A phenylalanine on one of the target's helices lies at the centre of this binding site, its ring surrounded by binder side chains. The target is a putative endonuclease SegE-like GIY-YIG domain-containing protein, and the binder is a 65-residue minibinder with two helices joined by a loop. However plausible they seem, all structures and binding effects here are computed, not measured.

Target sequence: MSYENPWRYNDEIVDENVPEDAVSFVYRITNIISGRQYLGKKTLSFKKTRAPLKGKKRKRKSYTDSGWREYYGSNLELNEERTLIGNHNFKREILRFCKTKGEASYYEAKYIFGEDAIIKETYYNEWCSLKVSKSHIRL

Starting binder: SREELKEEIRNLEMAIRNYRKMKRQLESWLAEGMDPEMLRYAIALVEMVIERKKRRLEEVKRELQ

Structure prediction before any mutation:
């Protein structure tokens, strides 16, 4: 029994089967209707420091779930479209689990630039919001 | 409208700051010897985007005057 419209990794539903050492993941979200894609990263859990227990001096640490199961990225245009056409039209795929936030940042950039996501109109990625003609792509 | 122009200025300034931050990160990875062909391409692309946004920013500021 999984959650709504679950994340998939290598075509398998991801729920409790997250690698033990994973901190973050790099992902692709696809609008199934338009084929338009978004590349991003998401942290799995947030670390919080809490007040010491009664009679203790040492502060406590705890981890709060990031809400990654319900997460559809931070892109405004994608989320506006999602509101209009519904969650079922957005496929969510994990591309890579990462052991550190730095690894996630690096692989996110590698996917984004490797797929030319900030150039192509078939991506939501906001790094480049201008329309780029084919002549501009030939830098 | 004047309010739309002011909002565009804020968005452009934020975007330029974010692209400059990403450029610095790409340059750091390049200096570490990581994937130099991809990183040089990415830096050049980010530089082009920054320049285009700077030109648009100047245009909008002139229209607001």
């Amino acid at each position: 029994m999984s959650y709504e419209n679950p994340w998939r990794y290598n075509d398998e539903i991801v729920d409790e089967n997250v690698p033990e050492d994973a901190v973050s993941f790099v992902y692709r979200i696809t609008n199934i209707i338009s084929g338009r894609q978004y590349l991003g990263k998401k942290t799995l859990s947030f670390k919080k420091t809490r007040a010491p227990l009664k009679g203790k001096k040492r502060k406590r640490k705890s981890y709060t779930d990031s809400g990654w199961r319900e997460y559809y990225g931070s892109n405004l245009e994608l989320n506006e479209e999602r509101t209009l056409i519904g969650n079922h039209n957005f496929k969510r795929e994990i591309l890579r689990f990462c052991k550190t936030k730095g690894e996630a940042s690096y692989y996110e950039a590698k996917y984004i630039f490797g797929e030319d996501a900030i150039i192509k109109e078939t991506y939501y990625n906001e790094w480049c919001s201008l329309k780029v003609s084919k002549s501009h792509i030939r830098l | 409208s004047r309010e739309e122009l002011k909002e565009e200025i804020r968005n452009l300034e934020m975007a330029i700051r974010n692209y400059r931050k990403m450029k610095r990160q790409l340059e750091s990875w390049l200096a570490e010897g990581m994937d130099p062909e991809m990183l040089r391409y990415a830096i050049a692309l980010v530089e082009m985007v920054i320049e285009r946004k700077k030109r648009r920013l100047e245009e909008v500021k002139r229209e607001l005057q």

That phenylalanine is target F113, and binder L26, A42, L45 and V46 gather around it. On one flank, the binder's loop and neighbouring helix ends meet target S105, Y106, A109 and K110. On the other, its helices reach target D116, I118, I119 and W127. Each candidate makes replacements in the current lead, the best binder so far, which is initially the starting design.

Problem: Is the Y19V candidate expected to keep, gain or lose binding?

Solution: It is likely to lose binding. Y19, on the binder's first helix, rests against target W127 and hydrogen-bonds to its backbone. Valine has neither the reach nor the hydroxyl, which may explain why the candidate has no reliable modelled placement.

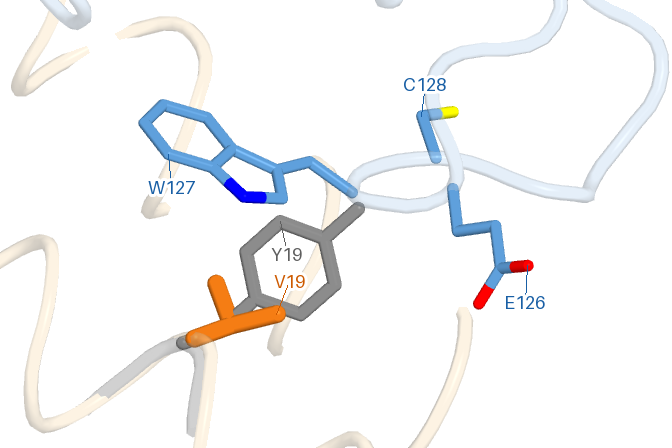
Y19V overlaid on the lead's pose, with the old side chain gray, the new one orange, and target E126, W127 and C128 blue. Dashes in these pictures mark polar contacts in a single prediction; only those that persist from model to model count as bonds in the text.

Problem: Compared with the current lead, does A42V with R52K improve predicted binding?

Solution: No, it declines sharply. On the binder's second helix, A42 sits against target F113, while R52 has no lasting target contact. Valine could crowd the ring, but the new pose is uncertain and the two replacements cannot be judged separately.

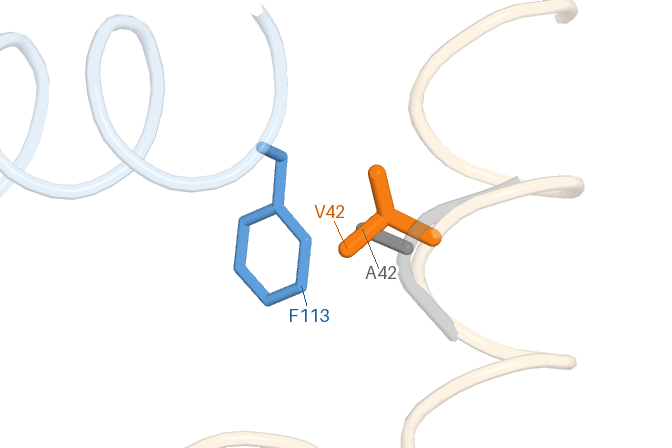
A42V beside target F113, overlaid on the lead's pose.

Problem: Good or bad for predicted binding: L45G?

Solution: Very bad. Binder L45, midway along the second helix, spans the hydrophobic patch of target F113, I118 and I119. Glycine removes that cover and tends to loosen helices. Either effect could explain why no convincing complex emerges.

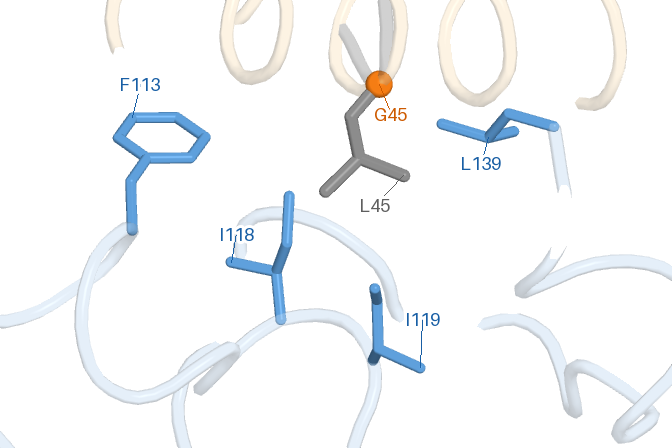
L45G superimposed on the lead's pose near target F113, I118, I119 and L139.

Problem: Evaluate W29F with D35E: better binder, worse binder, or equivalent?

Solution: A much worse binder is predicted. Binder W29, late in the first helix, lies against target S105, Y106 and A109, and D35 in the binder's loop forms a salt bridge with target K110. Although aromatic character and negative charge both survive, the candidate finds no dependable pose. This pair alone cannot show which change matters.

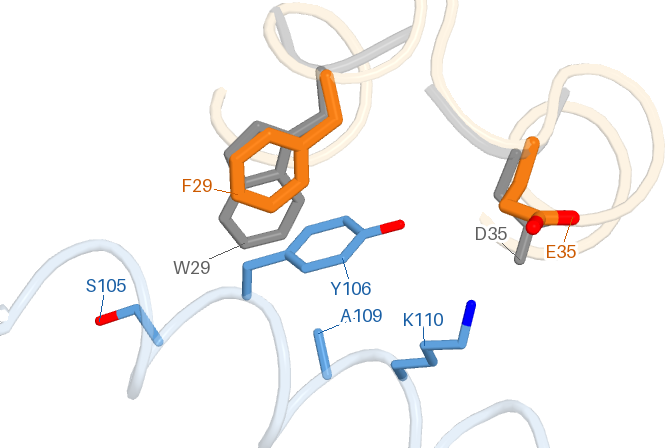
W29F and D35E overlaid on the lead's pose, with target S105, Y106, A109 and K110.

Problem: Does W29Y undermine what the current lead is modelled to do well?

Solution: Yes, severely. Tyrosine offers a single ring and a hydroxyl where tryptophan spreads two fused rings over target S105, Y106 and A109. The new contacts are uncertain, but this stretch of target helix seems to need the breadth or shape of an indole.

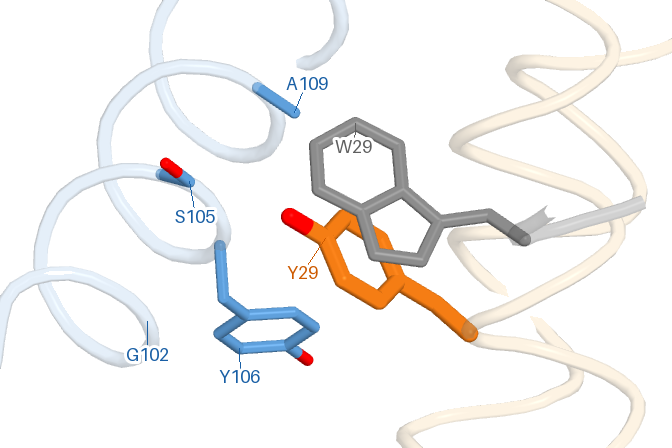
W29Y beside target G102, S105, Y106 and A109.

Problem: Does the candidate with A42G and M48Q retain less predicted affinity than the current lead?

Solution: Yes, far less, and its placement is unresolved. Glycine takes away the methyl group that meets target F113 and may weaken the binder's second helix. Binder M48, on the same helix, has no consistent target partner, though its change to polar glutamine could also contribute.

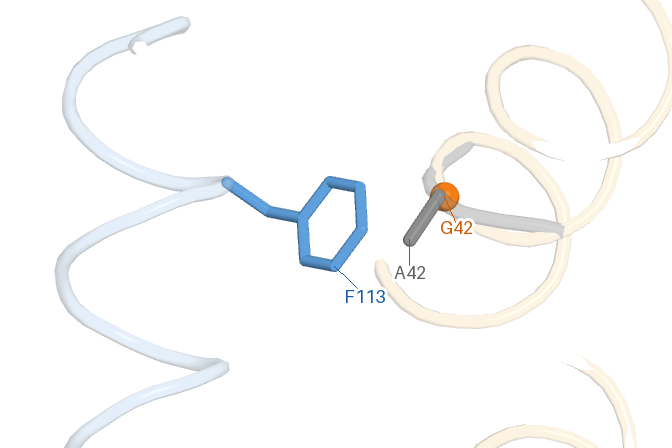
A42G next to target F113, superimposed on the lead's pose.

Problem: Should we expect A42S with L45F to keep, gain or lose binding?

Solution: Expect a heavy loss. Both binder positions touch target F113 in the lead. Serine brings a hydroxyl into a nonpolar contact, and phenylalanine may be too bulky beside target I118 and I119. With no trustworthy pose and two simultaneous changes, both explanations remain guesses.

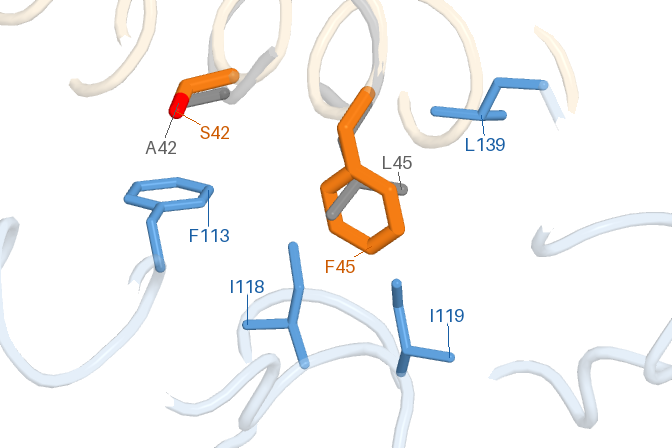
A42S and L45F overlaid on the lead's pose, with target F113, I118, I119 and L139.

Problem: Set against the current lead, does D35E alone improve computed binding?

Solution: No, it falls steeply, and no clear bound arrangement remains. Glutamate keeps the charge that pairs with target K110 but adds a methylene group. The salt bridge, or the shape of the binder's loop, probably depends on the shorter aspartate.

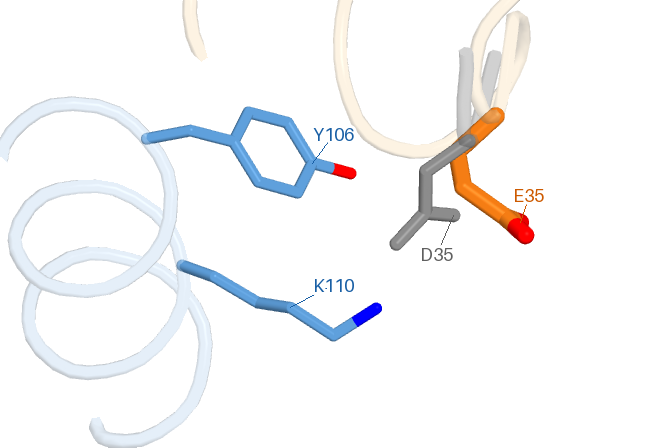
D35E near target Y106 and K110, placed on the lead's pose.

Problem: Is W29D good or bad for modelled binding?

Solution: Bad, by a wide margin. A small, charged side chain replaces the broad surface covering target S105, Y106 and A109, and the binder cannot be placed with confidence. As with tyrosine, loss of the indole's fit is the likely cause.

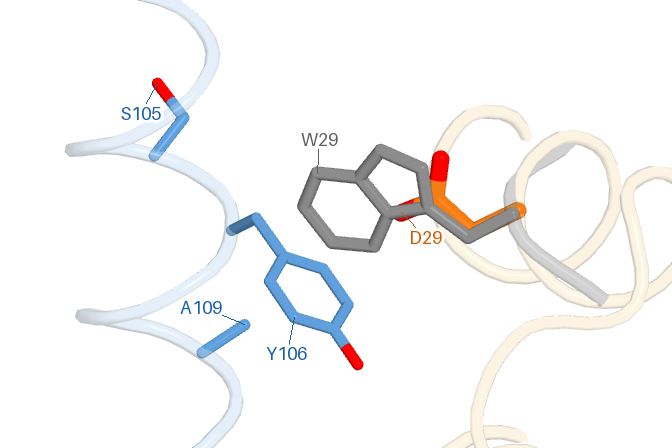
W29D overlaid on the lead's pose beside target S105, Y106 and A109.

Problem: Does R52Q make a better, worse or equivalent predicted binder?

Solution: A worse one. Glutamine removes a positive charge from the binder's second helix. Since R52 holds no steady contact with the target and the candidate's pose is doubtful, the contacts do not explain the decline.

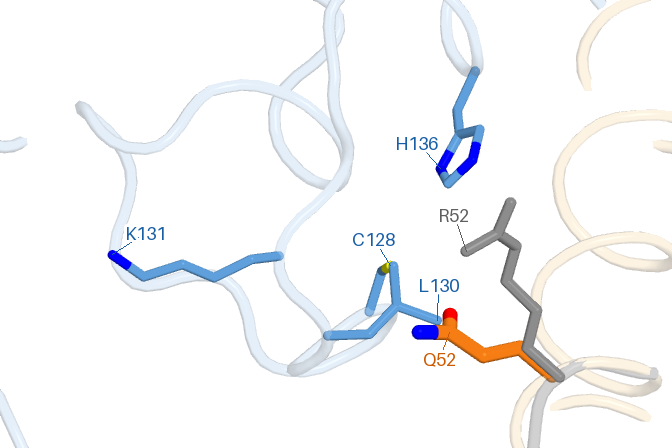
R52Q superimposed on the lead's pose, with target C128, L130, K131 and H136.

Problem: Does M38S undermine the current lead's predicted hold on the target?

Solution: Yes, greatly. Binder M38, early in the second helix, leans on target K110, the lysine that also pairs with binder D35. Serine is probably too short and polar to cover the lysine's hydrocarbon stem, though there is no reliable pose to confirm this.

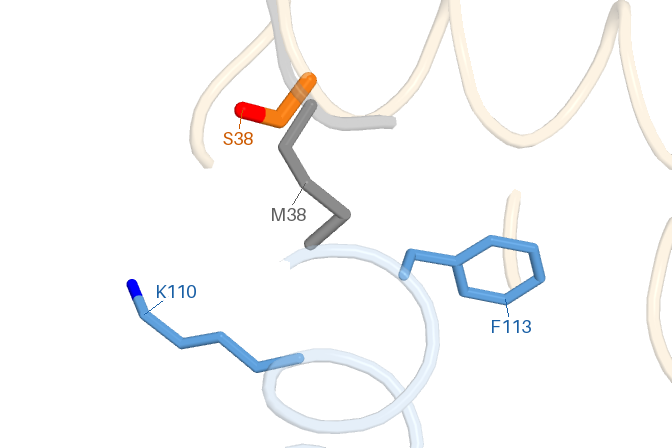
M38S near target K110 and F113, overlaid on the lead's pose.

Problem: Is the L45I candidate expected to retain less affinity than the current lead?

Solution: No, it is expected to hold more. Isoleucine keeps contact with target F113 and I119 but gives up I118. The binder shifts, and its M38 now reaches target Y106 as well. Branching near the backbone may let the helix settle more favorably. This candidate becomes the current lead.

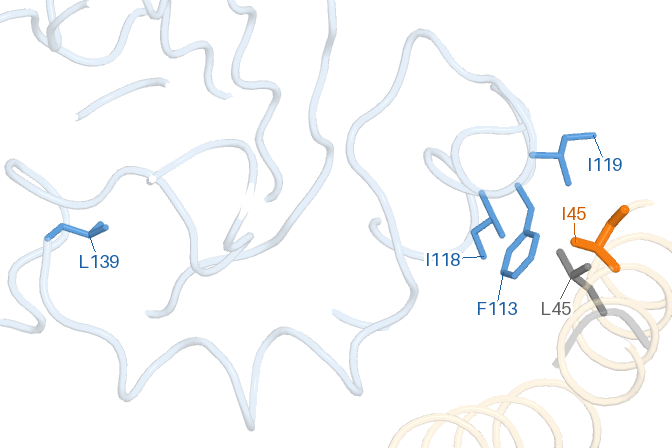
L45I among target F113, I118, I119 and L139.

Problem: Is Y19F likely to keep, gain or lose binding?

Solution: It is likely to keep it. Without the hydroxyl, the hydrogen bond to the backbone of target W127 disappears. The ring also leaves that residue and only grazes target I118 and E126. The contacts do not explain why this costs so little. The lead keeps Y19.

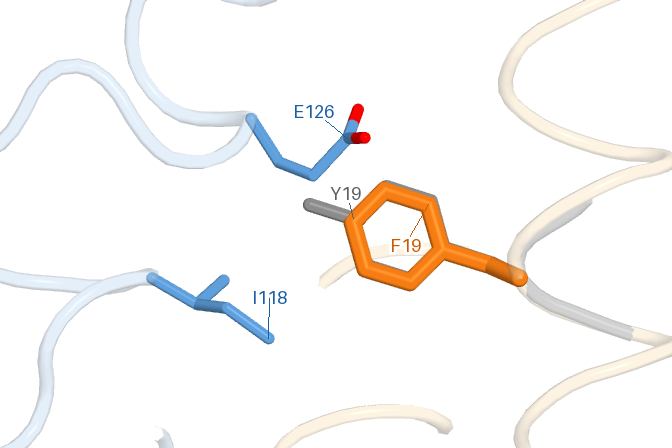
Y19F beside target I118 and E126, with the earlier binder overlaid on the new pose.

Problem: Relative to the current lead, does V49I improve predicted binding?

Solution: No, it declines. V49, on the binder's second helix, only brushes target I118, whereas isoleucine presses against it and the pose moves. The extra methyl group may buy a local contact at the expense of the overall fit. V49 stays.

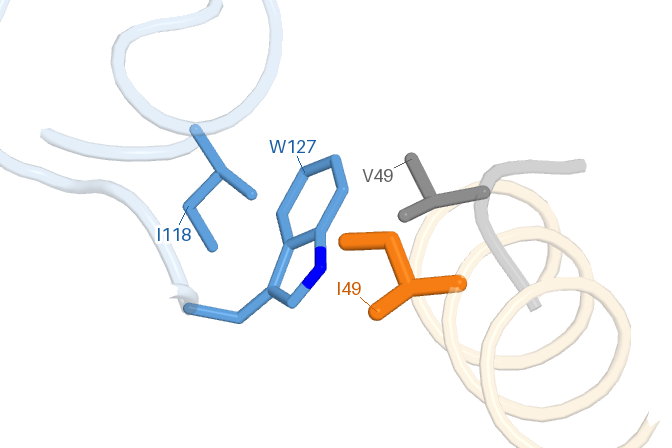
V49I with target I118 and W127.

Problem: Good or bad for computed binding: M38F?

Solution: Very good. Methionine touches target Y106 and K110, while phenylalanine keeps K110 and trades Y106 for the central F113. Binder N18 also gains contact with target W127. Taken with the serine result, this suggests that a large nonpolar group suits the position, especially a ring that can meet another ring. M38F joins L45I in the current lead.

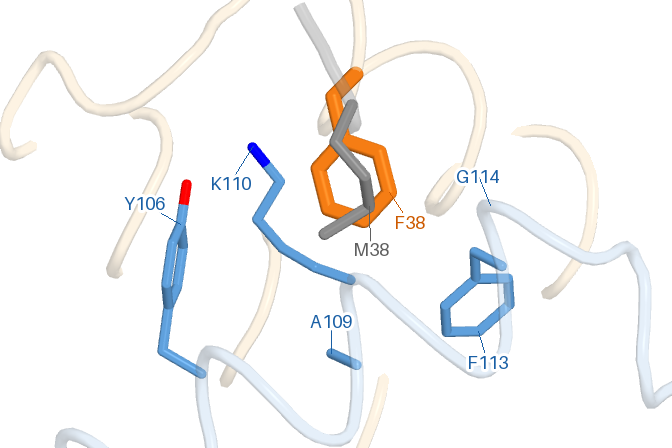
M38F among target Y106, A109, K110, F113 and G114.

Problem: Evaluate E32A with I45T: better binder, worse binder, or equivalent?

Solution: A better binder is predicted. Binder position 32, at the end of the first helix, makes no lasting target contact before or after. In the current lead, binder I45 touches only target F113, whereas threonine also meets I118 and I119. The pose adjusts, bringing binder M48 against target I119 and binder V49 against target I118. A smaller branched side chain may allow a closer approach, but alanine could help by favoring the helix, so neither earns sole credit. Both are carried forward.

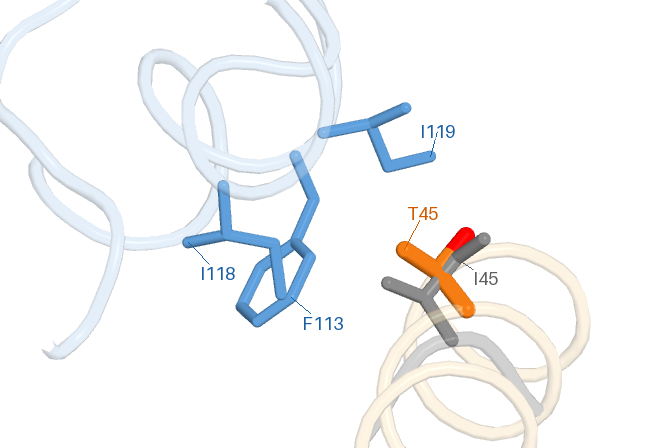
I45T beside target F113, I118 and I119.

Problem: Made in this lead, does Y19F undermine the modelled binding?

Solution: Yes, severely. Binder Y19 here contacts target I118 and W127 and hydrogen-bonds to the latter's backbone. Phenylalanine retains only I118, and the binder shifts. The same replacement is neutral in an earlier lead, so the present arrangement seems to rely more on the hydroxyl as an anchor. Y19 stays.

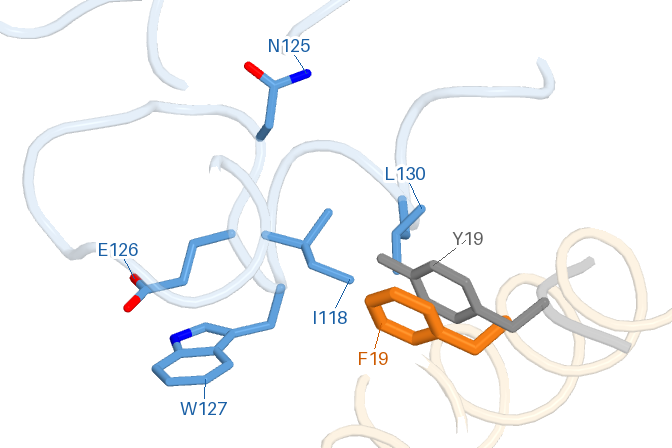
Y19F with target I118, N125, E126, W127 and L130.

The best design overall carries E32A, M38F and L45T, the last reached by way of isoleucine. It is predicted to bind far better than the starting design, and its interface is modelled with confidence.

Final binder: SREELKEEIRNLEMAIRNYRKMKRQLESWLAAGMDPEFLRYAIATVEMVIERKKRRLEEVKRELQ

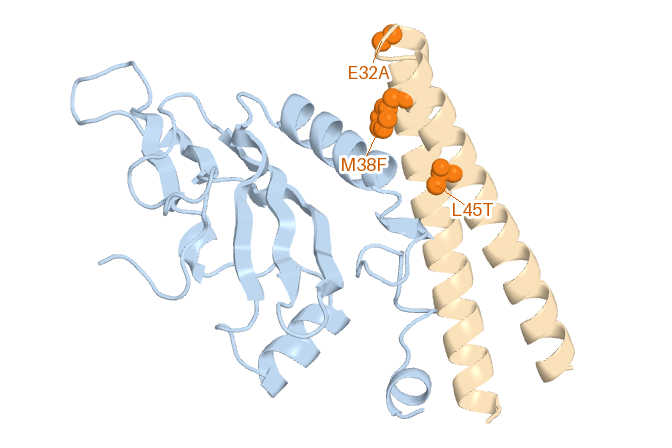
The final complex, with the target pale blue, the binder pale orange, and the side chains changed by E32A, M38F and L45T as orange spheres.

The predictions favor a binder that encloses target F113 in a snug, mostly nonpolar pocket, here built from binder M22, L26, F38, A42, T45 and V46. An aromatic ring does best at binder position 38, and a compact side chain branched near the backbone appears to suit 45. Alanine is the safest choice at 42, although its alternatives appear only in paired replacements. Binder M48 and V49 extend the cover over target I119 and I118.

On one flank, the predictions favor binder W29 across target S105, Y106 and A109, and the short acid D35 opposite target K110. On the other, they favor binder Y19 bonded to the backbone of target W127, a residue that binder M14 and A15 also touch. Binder Y41 hydrogen-bonds to target D116 and binder K53 pairs with target E126, though no candidate tests either.

The changes to avoid in the binder are glycine at 45, serine at 38, isoleucine at 49, glutamine at 52 and smaller side chains at 29. Even lengthening the acid at 35 or removing the hydroxyl at 19 can carry a large predicted cost, and a replacement tolerated in one lead needs checking again in the next.